User: The target is UPF0235 protein THEYE_A0407, and the sequence shown may be one domain of it: MEIPLSKDKDGYLLKVLVKTGAKITGIGGIEGNTLKLRLAAQPHDGLANKELIEMLSEILNIPKSRIEIIKGKTSKHKIIKLKGELV
The starting binder is a nanobody: QVQLQESGGGLVQAGGSLRLSCAVSGSIESFTDGGWYRQAPGKQREFVASIKDDDRIKYRDSVKGRFTISRDNAKNTVYLQMNSLKPEDTAVYYCNALIEGQDEPGFVFLYWGQGTQVTVSS
Where does the nanobody sit?

Advisor: Mostly along the target's first strand, M1 to K7, with Y12, N33, the stretch E58 to N61 and the tail E85 to V87 close by. The binder's CDR3 runs beside that strand: the backbones of V108 and L110 hydrogen-bond with those of the target's L5 and I3. In CDR2, K52, R56 and K58 all form salt bridges with the target's E85. Binder residues D33, S50, N96 and L98 pack against V87, while framework residues Y37, R45 and W112 rest on N61. Numbers simply count along each chain. The structures and the outcomes alike are computed by a model, and no experiment has checked them. Each trial alters the working design, meaning the best so far, which is replaced only by something predicted to be better.

User: Trial 1 changes three CDR3 residues: L98F, F107I and V108I. What is the predicted consequence for binding?

Advisor: In the working design, L98 packs on the target's Y12 and V87, F107 on L5, S6 and N33, and V108 on L5 and Y12. Predicted binding is greatly reduced, so the working design stays. The model finds no trustworthy placement for the variant, so there are no new contacts to read. All three replacements are still hydrophobic, which suggests that size and shape matter here too, though the trial can't say which change does the harm.

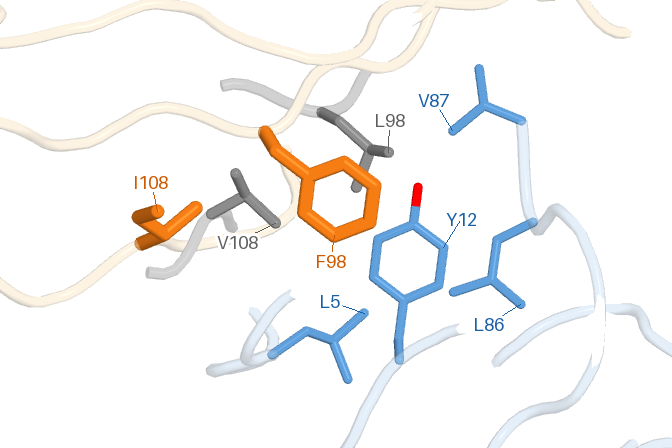
L98F and V108I near the target's L5, Y12, L86 and V87, with old side chains in gray, new ones in orange and target residues in blue. Here and below, any dashes link polar atoms that lie close in one sampled model; the text follows the consensus of the predictions, so the two can differ.

User: Trial 2 makes G106L, V108R and L110N, all in CDR3. Would the binder bind any differently?

Advisor: G106 only brushes L5, S6 and K7. V108 packs on L5 and Y12, L110 packs on I3, and both hold the strand through their backbones. The prediction is yes, far more weakly, and the working design is kept. Again the modelled pose can't be relied on. A likely reason is that arginine and asparagine bring charge and polarity to spots where V108 and L110 meet hydrophobic neighbors, but the three changes aren't separated.

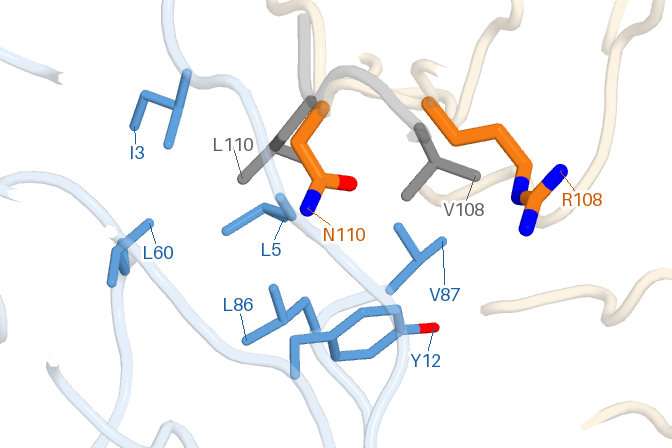
V108R and L110N, laid onto the earlier design's pose, near the target's I3, L5, Y12, L60, L86 and V87.

User: Trial 3 is a single CDR3 change, I99L. How does it compare with the working design?

Advisor: I99 has no lasting contact with the target. The variant is predicted to be roughly level, so it isn't carried forward. L99 makes no steady contact either, and the swap exchanges two hydrophobic side chains of the same size, so a small effect is unsurprising.

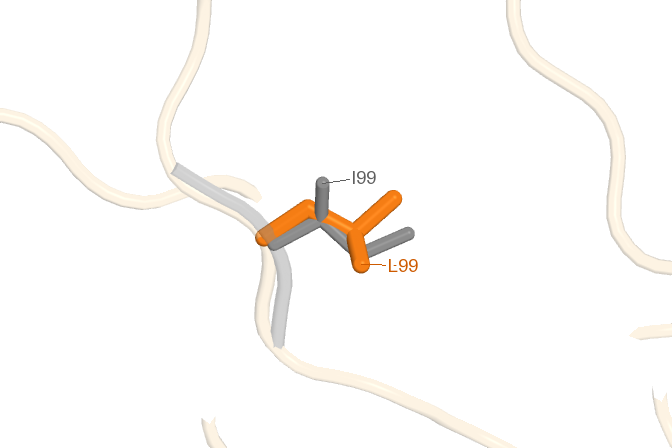
I99L in CDR3, with no target residue close enough to be drawn.

User: Trial 4 combines T32L and D33A in CDR1 with G106N in CDR3. Does that help or hurt?

Advisor: T32 has no steady contact, D33 packs on the target's V87, and G106 just grazes L5, S6 and K7. The set is predicted to help, by a plain margin, and becomes the working design. A33 still packs on V87, and N106 now forms a backbone-to-backbone hydrogen bond with K7, while L98 keeps Y12 but loses V87. The extra strand bond may contribute, as may removing a negative charge from beside hydrophobic V87. No single change can claim the credit.

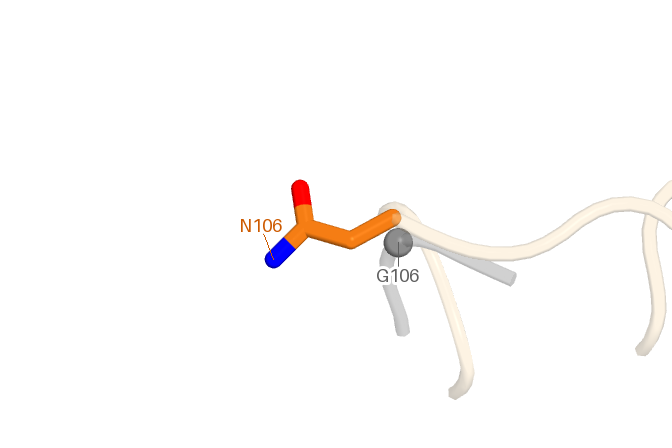
G106N in CDR3, with no target residue close enough to be drawn.

User: Trial 5 makes K52A and R56S in CDR2, plus F107Y in CDR3. What happens to predicted binding?

Advisor: K52 packs on E85, forms a salt bridge with it and hydrogen-bonds to the backbone of V87. R56 has its own salt bridge with E85, and F107 packs on L5, S6 and N33. Binding is predicted to be reduced, and the working design stands. A52 and S56 have no steady contact. Y107 keeps its predecessor's neighbors and adds P4, but Y111 elsewhere loses a hydrogen bond to E2. Losing two positive charges near acidic E85 probably costs more than the tyrosine gains, though the trial doesn't isolate either.

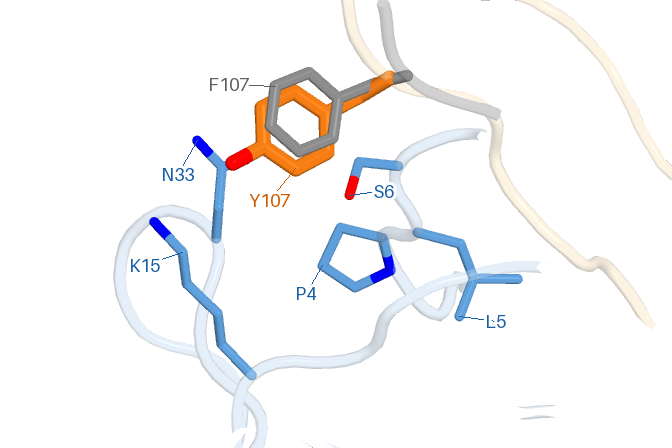
F107Y near the target's P4, L5, S6, K15 and N33.

User: Trial 6 is Y111P alone, near the end of CDR3. Would binding differ?

Advisor: Y111 packs on the target's E2 and hydrogen-bonds to it. Yes, the variant is predicted to bind far more weakly, and the working design is unchanged. The model offers no dependable pose. Proline has neither the ring nor the hydroxyl of tyrosine, so the contact with E2 probably suffers.

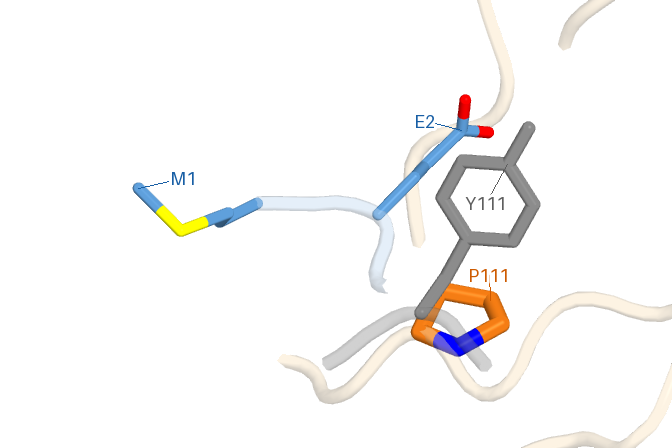
Y111P near the target's M1 and E2.

User: Trial 7 changes R56G in CDR2 and L98R and Y111R in CDR3. How does it stack up?

Advisor: R56 pairs with E85, L98 packs on Y12, and Y111 packs on and hydrogen-bonds to E2. The variant is predicted to fall far behind, so it's dropped, and its placement is too uncertain to describe. R56G gives up a charge that suits E85, while L98R puts one where a hydrophobic side chain had packed. Either could contribute. An arginine at 111, opposite to E2 in charge, evidently doesn't rescue the set.

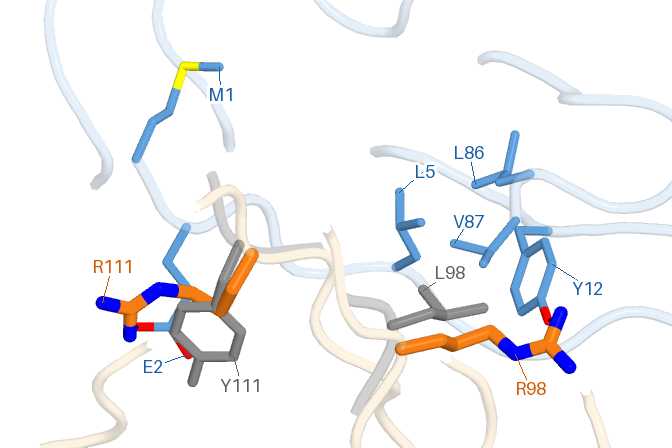
L98R and Y111R near the target's M1, E2, L5, Y12, L86 and V87.

User: Trial 8 tests L98N by itself. Does it help or hurt?

Advisor: L98 packs on the target's Y12. The change is predicted to hurt badly, and the working design remains. This time a single change is enough to leave the model without a convincing pose. Asparagine is polar and makes a poorer hydrophobic partner for Y12, which is the likely reason.

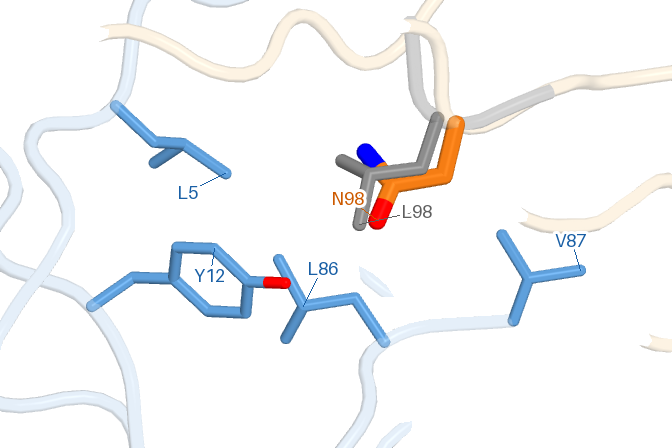
L98N near the target's L5, Y12, L86 and V87.

User: Trial 9 pairs G35Y in CDR1 with L98F and F109H in CDR3. What is the predicted consequence?

Advisor: G35 lightly touches V87, L98 packs on Y12, and F109 packs on P4. Predicted binding is greatly reduced, and nothing is carried forward. No new contacts can be trusted. Tyrosine is much larger than glycine and may crowd the area around V87, but any of the three changes could be responsible.

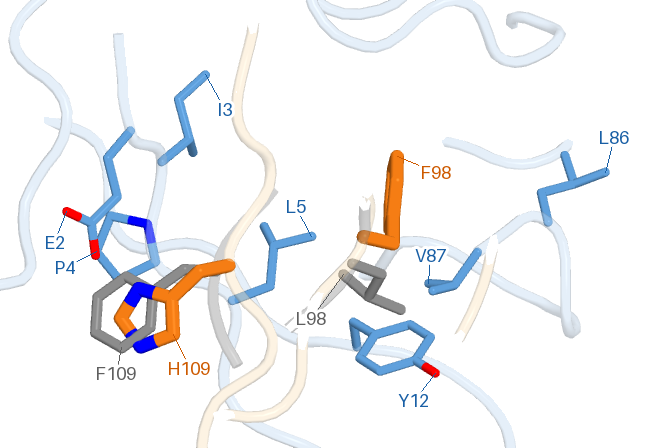
L98F and F109H near the target's E2, I3, P4, L5, Y12, L86 and V87.

User: Trial 10 is K52Y in CDR2. Would the binder behave differently?

Advisor: K52 packs on E85, forms a salt bridge with it and hydrogen-bonds to the backbone of V87. The prediction is no, essentially no differently, so the working design keeps its lysine. Y52 still packs on E85 and hydrogen-bonds to both E85 and the V87 backbone. Tyrosine's hydroxyl and ring seem able to stand in for the lost charge.

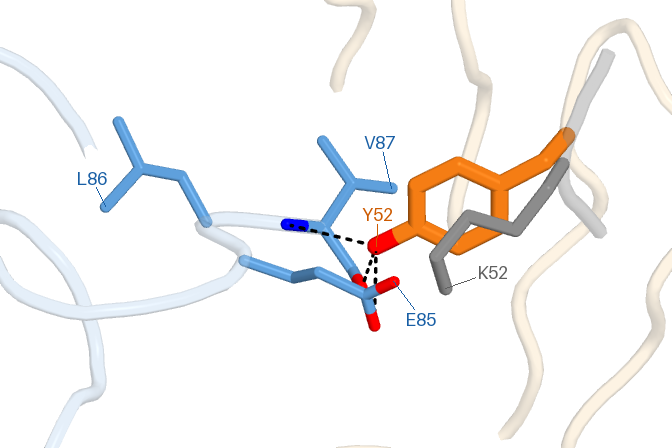
K52Y near the target's E85, L86 and V87.

User: Trial 11 makes S50F and R56A in CDR2, and V108M in CDR3. How does it compare?

Advisor: S50 packs on V87, R56 has its salt bridge with E85, and V108 packs on L5, K7 and Y12 while its backbone bonds with L5. The variant is predicted to be far behind, and the working design holds. The pose is unreliable. Phenylalanine is much bulkier than serine and may not fit beside V87, and alanine can't replace arginine's charge, but the blame can't be divided.

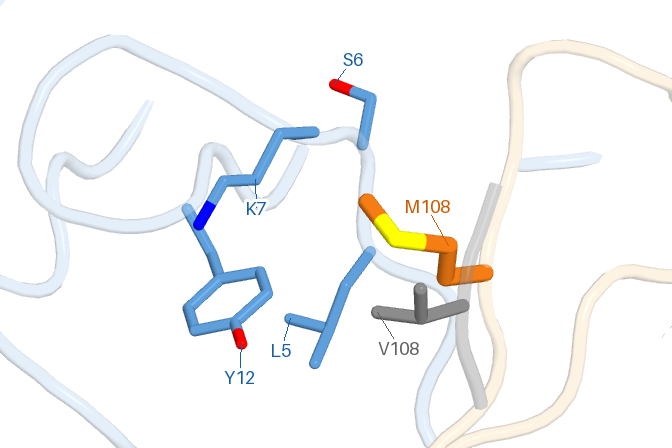
V108M near the target's L5, S6, K7 and Y12.

User: Trial 12 changes one CDR3 residue, F109T. Help or hurt?

Advisor: F109 packs on the target's P4. The change is predicted to help by a large margin, and F109T joins the working design. T109 packs on E2 instead. Nearby, L110 packs on I3, and W112 packs on M1 and gains a backbone-to-backbone hydrogen bond with it. F107 loses its packing on L5, and Y111 its hydrogen bond to E2. The smaller, more polar threonine may let this end of CDR3 lie better along the strand.

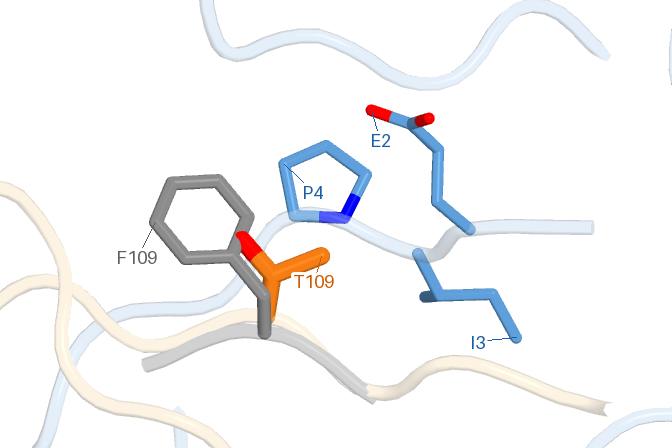
F109T near the target's E2, I3 and P4.

User: Trial 13 is G34V in CDR1. What does it do to binding?

Advisor: G34 makes only slight contact with V87. Predicted binding is essentially unaltered, so glycine stays in the working design. V34 touches V87 just as lightly, so the added bulk appears to buy no real contact.

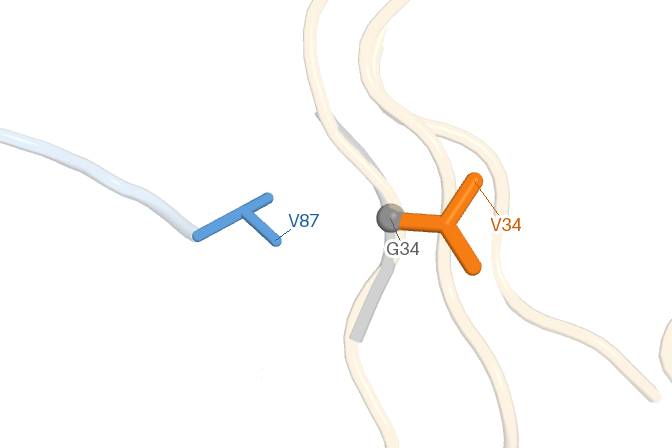
G34V near the target's V87.

User: Trial 14 combines S50F and K52E in CDR2 with F107V in CDR3. Any difference in binding?

Advisor: S50 packs on V87, K52 packs on and forms a salt bridge with E85, and F107 packs on S6. Yes, binding is predicted to be far weaker, and the working design is retained. The model settles on no credible pose. K52E sets a negative charge facing the negative E85, a probable source of repulsion, though the other two changes may matter as much.

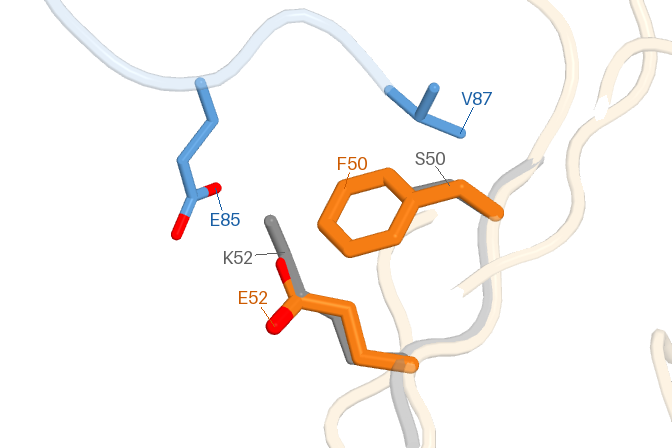
S50F and K52E, laid onto the earlier design's pose, near the target's E85 and V87.

User: Trial 15 makes L98F, F107Y and Y111E, all in CDR3. How does it stack up?

Advisor: L98 packs on Y12, F107 on S6 and Y111 on E2. It's predicted to be far behind the working design, which stays as it is. There is no reliable pose to inspect. Glutamate at 111 would put like charges together at E2, a plausible problem, but one not isolated here.

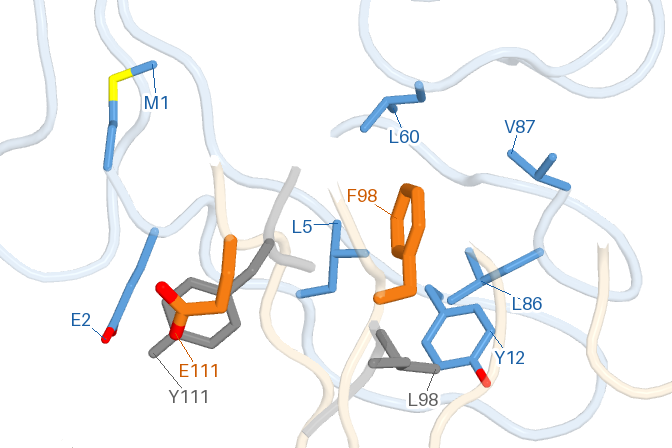
L98F and Y111E near the target's M1, E2, L5, Y12, L60, L86 and V87.

User: Trial 16 takes E29F in CDR1, D53S in CDR2 and I99L in CDR3. Help or hurt?

Advisor: None of the three original residues has a steady contact with the target. The set is predicted to help, by a plain margin, and it replaces the working design. The new residues make no steady contact either, so the contacts don't explain the gain. Removing two negative charges from the binder might ease its approach to acidic E85, but that is only a guess. I99L alone made little difference in the starting design.

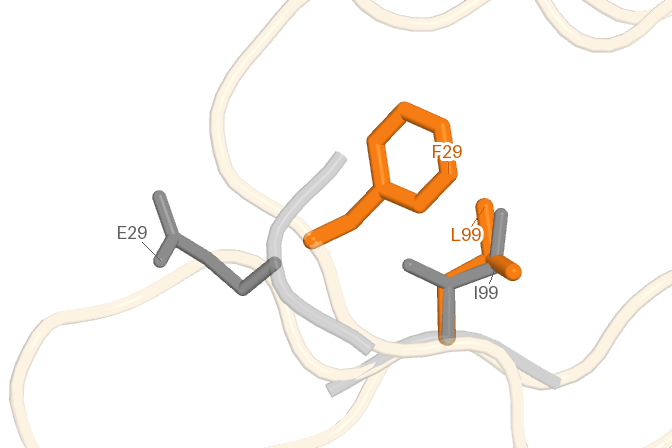
E29F and I99L, with no target residue close enough to be drawn.

User: Which design is best overall?

Advisor: The one from trial 16, which also carries T32L, D33A, G106N and F109T. It's predicted to be far better than the start: QVQLQESGGGLVQAGGSLRLSCAVSGSIFSFLAGGWYRQAPGKQREFVASIKSDDRIKYRDSVKGRFTISRDNAKNTVYLQMNSLKPEDTAVYYCNALLEGQDEPNFVTLYWGQGTQVTVSS

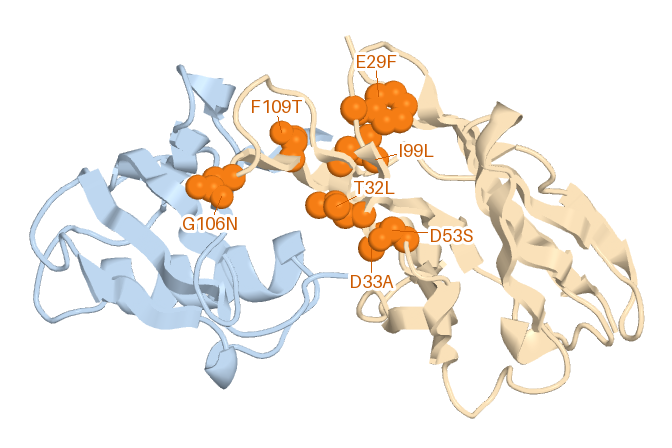
The whole complex, with the target in pale blue, the binder in pale orange and the side chains that differ from the start as orange spheres.

User: So what does this target want from a binder?

Advisor: The predictions favor a CDR3 that pairs with the target's first strand. In the final model, the backbones of N106, V108, L110 and W112 bond with K7, L5, I3 and M1. Position 98 needs a hydrophobic side chain against Y12, and leucine is the safest choice: asparagine fails alone, and phenylalanine and arginine fail in company. Valine at 108 is also best kept, since isoleucine, arginine and methionine all appear in failed sets. Position 109 favors small threonine over phenylalanine, and 111 favors tyrosine beside E2, with proline failing alone.

Around E85, the predictions favor positive or hydrogen-bonding side chains. K52 can become tyrosine at little cost, but a negative charge there looks risky. R56 is worth keeping, because every set that removes it does worse, though never on its own. Near V87, small residues such as A33 and S50 suit the site, and both sets with phenylalanine at 50 fail. Finally, residues that don't touch the target can still matter, as trial 16 suggests, for reasons the contacts don't show.